Designing a minibinder against a bacterial HIT family protein

The target was a bacterial protein of the histidine triad (HIT) family. Its site combined an exposed β-strand edge with the face of a neighbouring helix.

Target sequence: MRDVVCPFCDLPDSRVVLANDLAFVLRDAYPVSPGHTLVIPRRHVASYADVKPAEREAMFALLDLARHELAATFAVDGFNIGINDGRAAGQTVMHVHMHLIPRFVGDVADPRGGVRWVIPAKARYWD

Starting binder, 64 residues: MLKIIVKGKLTRKRAEKLAKIFKKALSDKYEIESEKEVGNRFILKARNTKDKDKEIEIEIKYKD

Co-folded model of the target and the binder:
């Protein structure tokens, strides 16, 4: 159902960094770090659970190339990679998009926990 | 078989740099079968070393 304008379905070609037959890559419009990147299937599908095997393969092929391009361009020290799947997990655009977030030594005081911080009260497992 | 197209307006210098970056990225799992500059494009072809039925082609078009 496409009665709402989807920012990824009608994306101008000039915004696309990399693409293959089933997926494409762009820079996030609201980057949390230099080079914050999205990997997105071409088909309008809201949940990662509904992404087909061929689409997953296509997405991860682009993710791998994007990681290397970012590492060479920004001197990246690490990455957080993730998908907000469902409104309960914070998904606001109902078209699957995988975040590739470059991380740099010192960008936060204590980077331990990583993606665990999606639930702040439970993120720490260390003293 | 995956065909990957690099989008955007690139100088030849930046496109050549990207070609080198992508060759390095592929070298862990793929054998580079060819690297050519055809007209205003760099074209990389590679084959998966563990699954010879899997091929990647990367096209990087530039504009000087």
């Amino acid at each position: 159902m496409r009665d709402v304008v989807c920012p990824f379905c009608d994306l101008p070609d000039s915004r696309v960094v990399l693409a293959n037959d089933l997926a494409f890559v762009l820079r996030d419009a609201y980057p949390v770090s230099p080079g914050h990147t999205l990997v997105i299937p071409r088909r309008h599908v809201a949940s990662y659970a509904d992404v087909k095997p061929a689409e997953r393969e296509a997405m991860f092929a682009l993710l791998d190339l994007a990681r290397h391009e970012l590492a060479a361009t920004f001197a990246v020290d690490g990455f957080n990679i993730g998908i907000n799947d469902g409104r309960a997990a914070g998904q606001t655009v109902m078209h699957v998009h995988m975040h590739l977030i470059p991380r740099f030594v010192g960008d936060v005081a204590d980077p331990r926990g990583g993606v665990r911080w999606v639930i702040p009260a439970k993120a720490r497992y260390w003293d | 078989m995956l065909k990957i197209i690099v989008k955007g307006k690139l100088t030849r210098k930046r496109a050549e740099k990207l070609a080198k970056i992508f060759k390095k990225a592929l070298s862990d799992k793929y054998e580079i079968e060819s690297e050519k500059e055809v007209g205003n494009r760099f074209i990389l072809k590679a084959r998966n070393t563990k699954d010879k039925d899997k091929e990647i082609e990367i096209e990087i078009k530039y504009k000087d």

The binder's first strand and the following loop paired with the target's strand, through backbone hydrogen bonds from binder I5 to target A19 and from binder K7 to target V17. The binder's helix lay against target L18, L65, H68, E69 and A72.

All structures and binding changes described here were computed by a model rather than measured. Each mutant was made from, and compared with, the best design so far, called the template.

1. L26→F appeared to impair predicted binding severely. L26, on the binder's helix, had no consistent contact with the target, and the mutant could not be placed reliably on the site. The larger ring may have crowded its neighbours, but the contacts did not establish a cause.

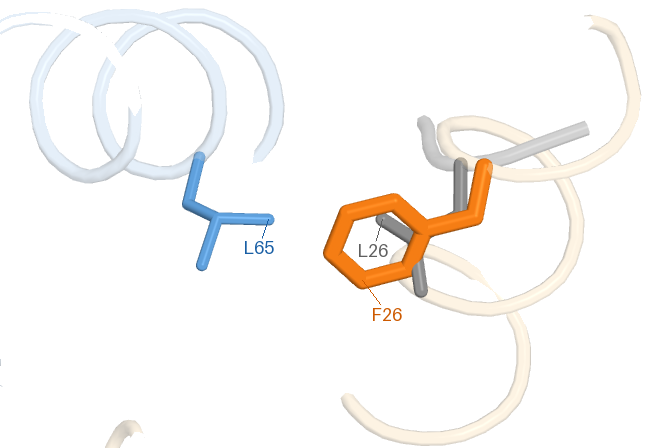
L26→F near target L65, with the old side chain gray, the new one orange and the target blue. Throughout, dashed lines are the polar contacts of just the one model drawn; a bond that most other predictions lack is treated as absent in the text.

2. The K7→Y mutant was set against the template, and its predicted binding was superior. In the loop after the first strand, lysine had formed a salt bridge with target D13 and touched V16 and V17. Tyrosine kept the backbone bond to V17 and spread across target D13, V16, V17, L18 and A19. This broader packing probably outweighed the lost charge pair. The mutant became the template.

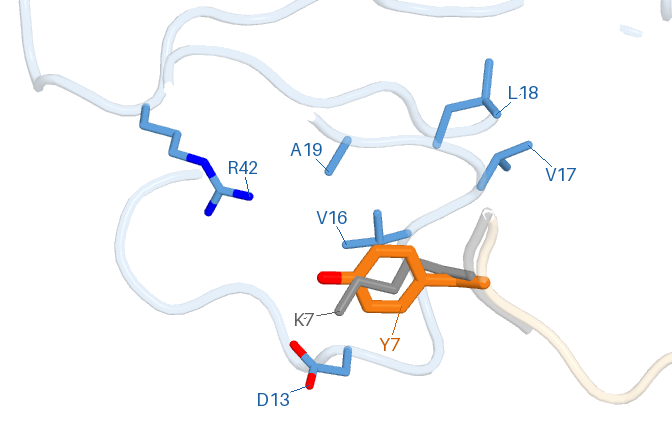
K7→Y with target D13, V16, V17, L18, A19 and R42.

3. With L18→H, the binder was expected to bind much less readily. The leucine on its helix had rested against target E69, whereas histidine only grazed that residue. A rigid, polar ring may have fitted the glutamate's carbon chain less well than an aliphatic side chain did.

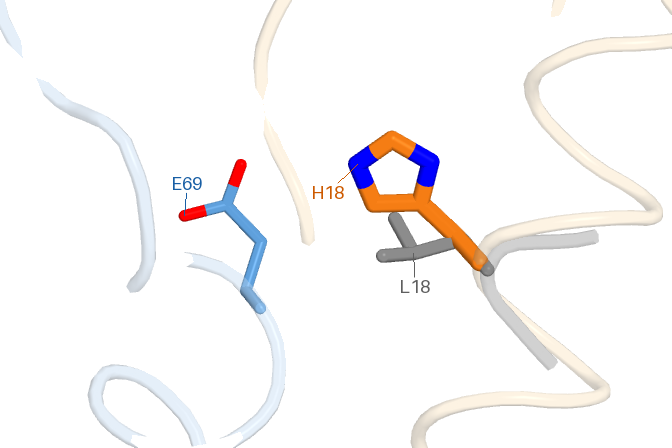
Binder L18→H beside target E69.

4. I4→V appeared to improve predicted binding. Both side chains reached from the first strand to target L62 and L65, so the contacts did not explain the gain. Valine retains the β-branching that suits a strand, and being one carbon smaller it may have fitted more comfortably. The mutation was carried forward.

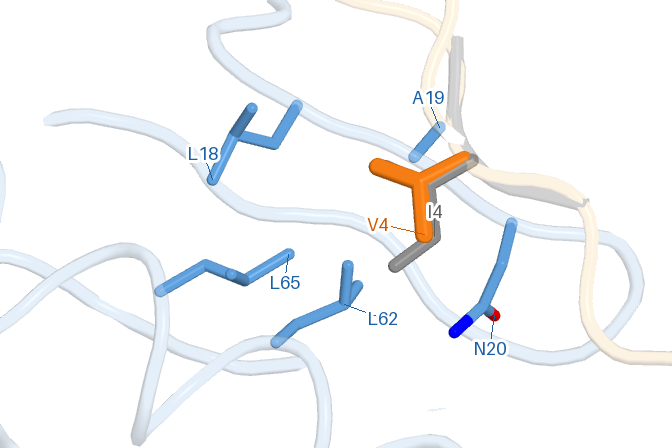
I4→V among target L18, A19, N20, L62 and L65.

5. Set against the template, K29→H was about equal in computed binding. The lysine, in a binder loop, had formed a salt bridge with target D64, while histidine made no lasting contact. The bridge apparently contributed little, as is common for charge pairs exposed to water. The template kept K29.

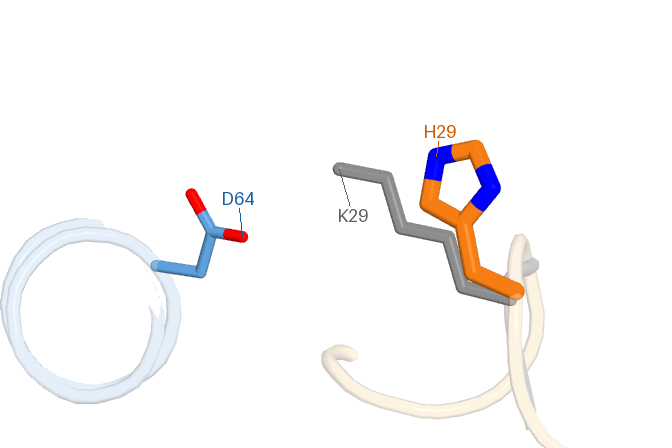
K29→H near target D64.

6. Carrying V6→L, the binder was predicted to bind far less readily. This first-strand position still touched target L18, and binder F22 gained contact with target E69. However, binder Y7, K29 and K54 lost contacts with target L18, D64 and E57, respectively. The longer side chain may have shifted the binder on the site.

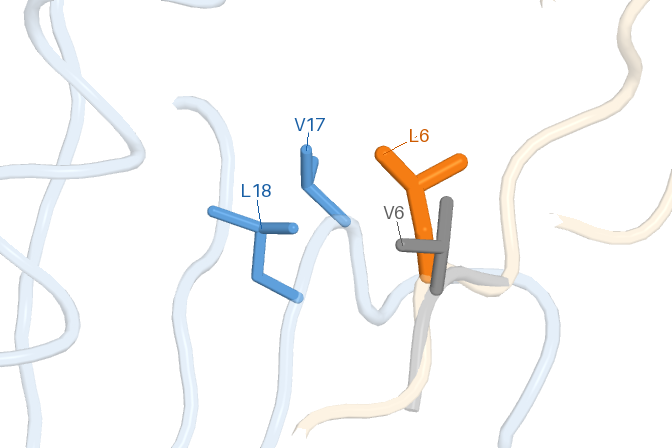
V6→L beside target V17 and L18.

7. I5→M + I21→L + F22→L + K29→D appeared to weaken modelled binding greatly. In the template, I5 had bonded to the backbone of target A19, I21 had met target H68 and A72, F22 had met target L18 and L65, and K29 had paired with target D64. The mutant had no dependable bound arrangement. Reshaped helix packing or repulsion from D64 could have contributed, but no single mutation could be blamed.

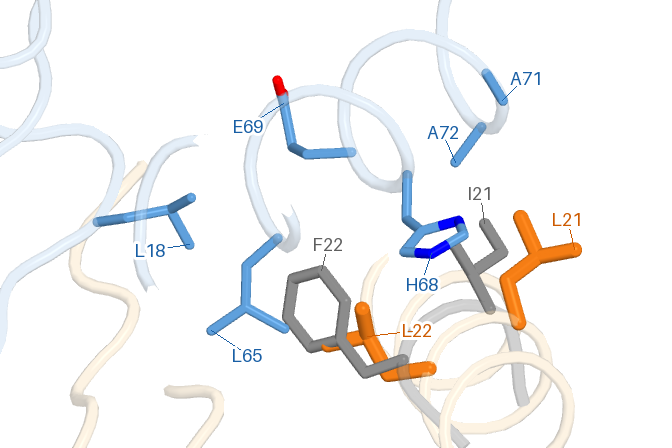
I21→L + F22→L with target L18, L65, H68, E69, A71 and A72.

8. The K3→L mutant was compared with the template, and its predicted binding was inferior. Old and new side chains alike, on the first strand, only skirted target A19, N20 and D21. The contacts gave no clear explanation, although lysine may have offered a distant attraction to the acidic D21.

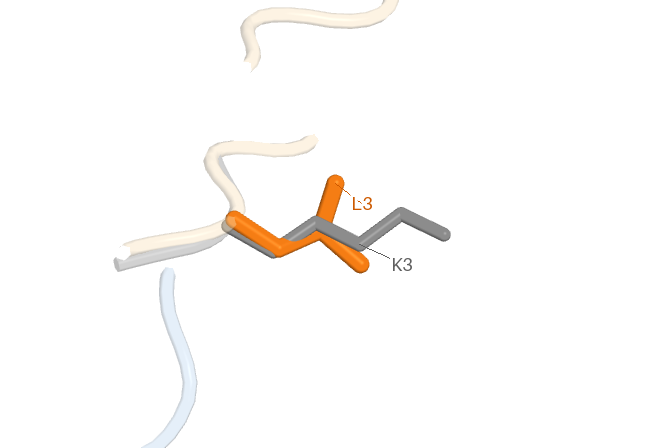
K3→L, with no target residue near enough to be drawn.

9. With K3→Y, the binder was expected to bind less readily. Tyrosine also stayed at the fringe of target A19, N20 and D21, and the bridge from binder K29 to target D64 disappeared. As with leucine, a positive charge had been removed without new packing in return, which may account for both results.

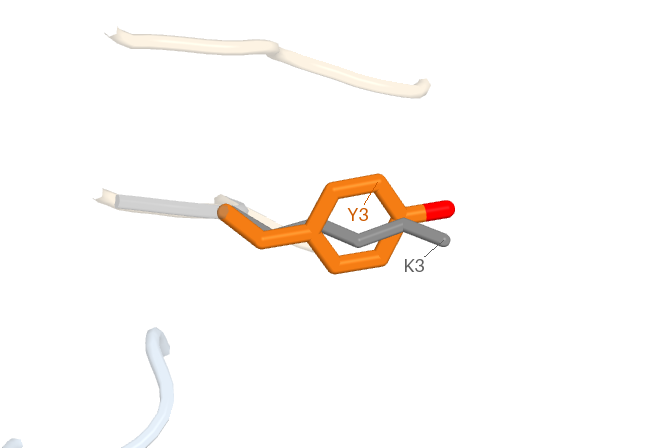
K3→Y, with no target residue within drawing range.

10. I58→L appeared to impair predicted binding. From the binder's fourth strand, either isomer touched target L65. Binder F22 picked up target E69, while binder K29 lost its bridge to D64. Since hydrophobicity hardly changed, side-chain shape or isoleucine's greater preference for strands was the likelier cause.

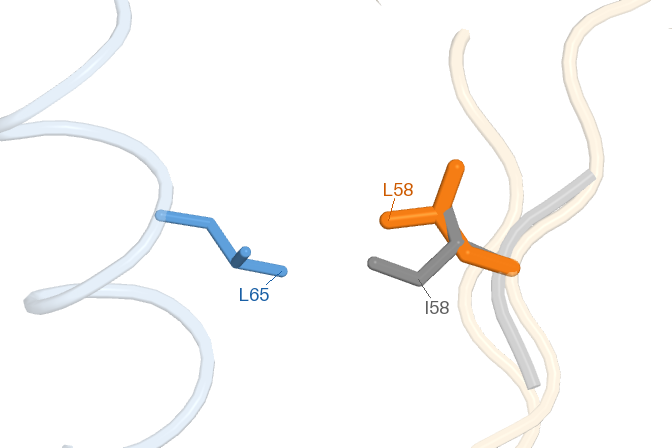
I58→L beside target L65.

11. Against the template, I21→Y was far inferior in modelled binding. Isoleucine on the binder's helix had nestled against target H68 and A72, but with tyrosine no convincing complex emerged. Helices often approach closely at an alanine, so there may have been too little room for an aromatic ring.

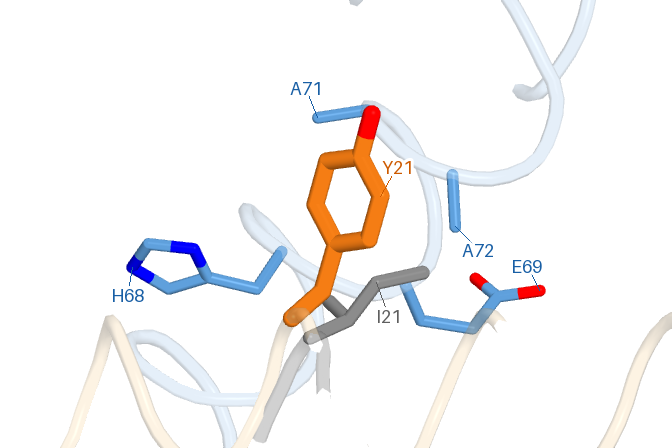
I21→Y with target H68, E69, A71 and A72.

12. Bearing L2→W, the binder was predicted to bind less readily. Leucine, early in the first strand, had touched target A58. Tryptophan reached target N20, D21, L22, E57 and A58, while the bridge between binder K29 and target D64 was lost. Despite its wider reach, the bulky ring may have fitted awkwardly or screened acidic groups from water.

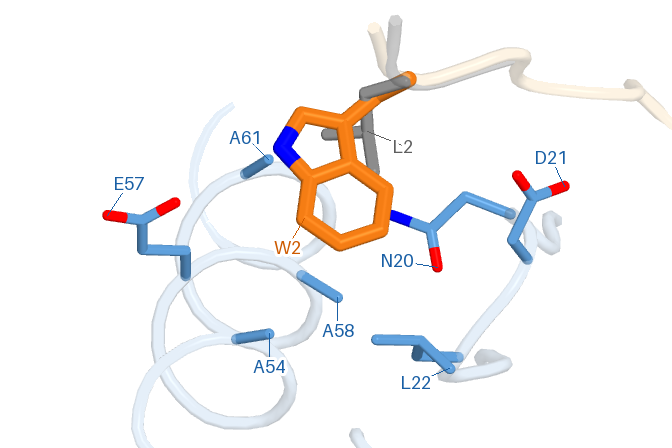
L2→W among target N20, D21, L22, A54, E57, A58 and A61.

13. L18→K appeared to have little effect on predicted binding. This binder helix position exchanged packing against target E69 for a salt bridge with it. Binder I21 and F22 also came against E69, while binder L2 left target A58. Gains and losses may have cancelled, and the template kept its leucine.

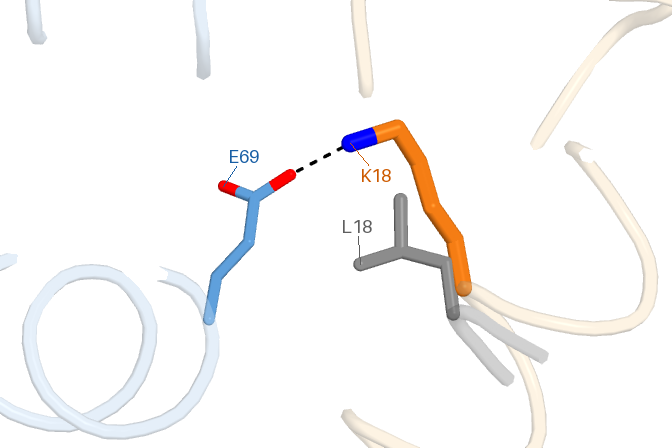
Binder L18→K beside target E69.

14. The K3→T + I5→Q + L18→D + F22→M mutant was set against the template, and its computed binding was far inferior. Binder T3 remained peripheral and Q5 kept the backbone bond to target A19. On the binder's helix, D18 lost hold of target E69, and M22 met E69 instead of target L18 and L65. Binder L2, I21 and K54 also lost target A58, H68 and E57, respectively. Repulsion between acids and lost aromatic packing were plausible causes, but they could not be separated.

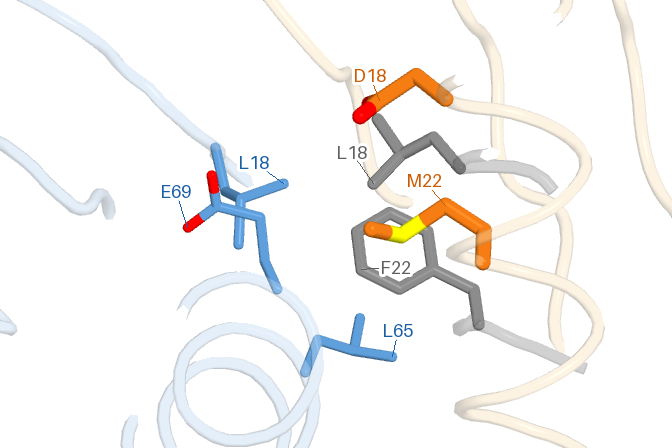
Binder F22→M + L18→D with target L18, L65 and E69.

15. With V6→Y, the binder was expected to bind less readily. Tyrosine kept valine's contact with target L18, added V17 and E69, and hydrogen-bonded to E69. Yet binder K29 and K54 lost their contacts with target D64 and E57, as they had with leucine here. Extra bulk at this strand position probably disturbed the overall fit.

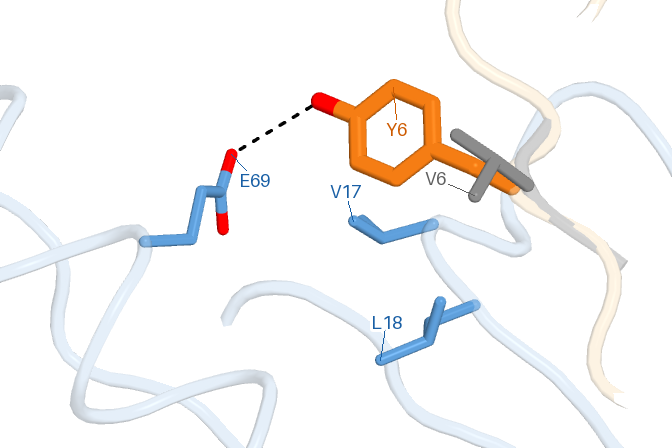
V6→Y with target V17, L18 and E69.

16. L2→M appeared to improve predicted binding. Where leucine had touched target A58, methionine lay against target N20, E57 and A61. Its slender, flexible chain may have followed this surface better than leucine or tryptophan could. The bridge from binder K29 to target D64 was lost here too, again suggesting that it was dispensable. This mutant became the template.

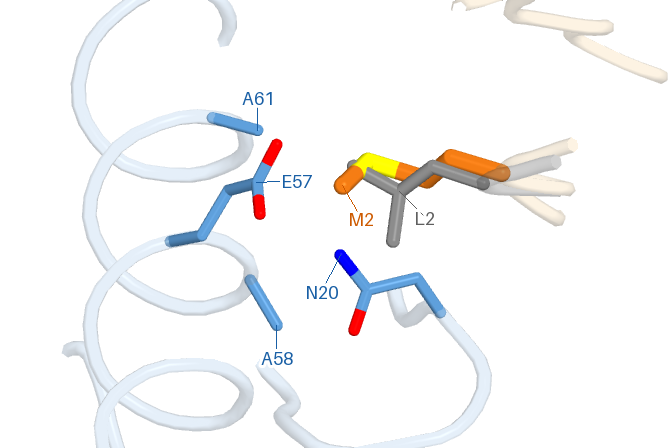
L2→M among target N20, E57, A58 and A61.

17. Compared with the template, I58→R was far inferior in predicted binding. Isoleucine had covered target L65 from the fourth strand, and the mutant's position on the target was left uncertain. Burying a long, charged side chain against a leucine was probably costly.

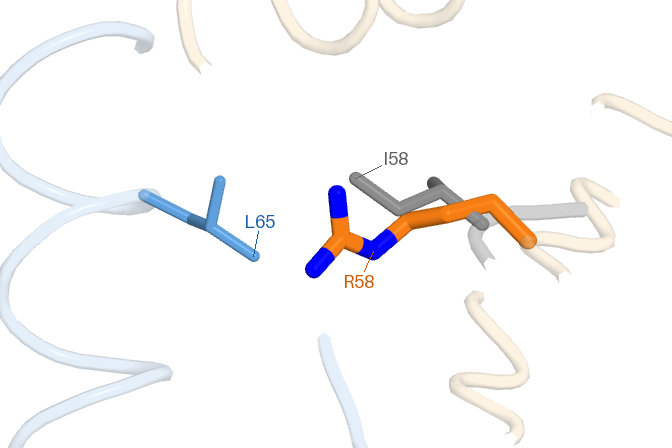
I58→R near target L65.

18. Carrying I5→Y + G8→P + K20→E + K63→H, the binder was predicted to bind more readily. Y5 preserved the strand's backbone bond to target A19, and P8 added a contact with target V17 that glycine had lacked. Binder positions 20, on the helix, and 63, in a loop, made no persistent target contact before or after. Binder A25 and L26 also settled against target L65. Proline may have stiffened its loop, but no mutation was tested alone. All four were kept.

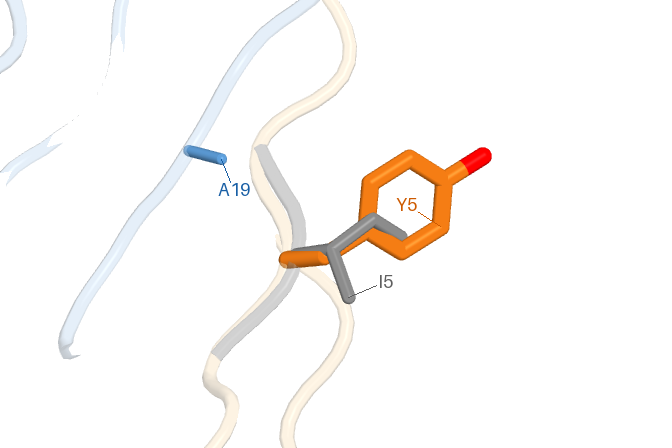
I5→Y beside target A19.

The best design combined L2→M + I4→V + I5→Y + K7→Y + G8→P + K20→E + K63→H. Its predicted binding was far better than that of the starting binder, and its interface was modelled with confidence.

Final sequence: MMKVYVYPKLTRKRAEKLAEIFKKALSDKYEIESEKEVGNRFILKARNTKDKDKEIEIEIKYHD

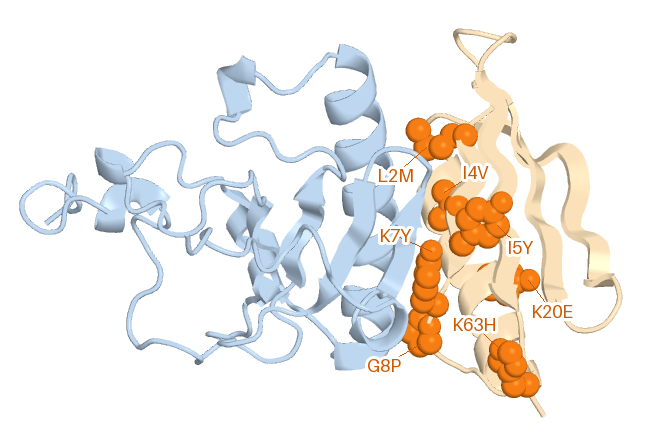
The final complex, with the target pale blue, the binder pale orange and the side chains that differ from the start as orange spheres.

Overall, the predictions favored backbone pairing from binder positions 5 and 7 to target A19 and V17, supported by closely fitted side chains. These were a flexible methionine at 2, small valines at 4 and 6, and a tyrosine at 7 lying along the target's strand. Lysine was preferred to leucine or tyrosine at 3, while Y5 and P8 were supported only as part of a group.

Along the target's helix, the predictions favored hydrophobic cover of L65 by binder V4, F22, A25, L26 and I58, with binder I21 against target H68 and A72. Binder position 18 accepted leucine or lysine opposite target E69, and the salt bridge from position 29 seemed optional. The binder changes to avoid were extra bulk at 6, the aromatic rings tried at 2, 18, 21 and 26, and leucine or especially arginine at 58.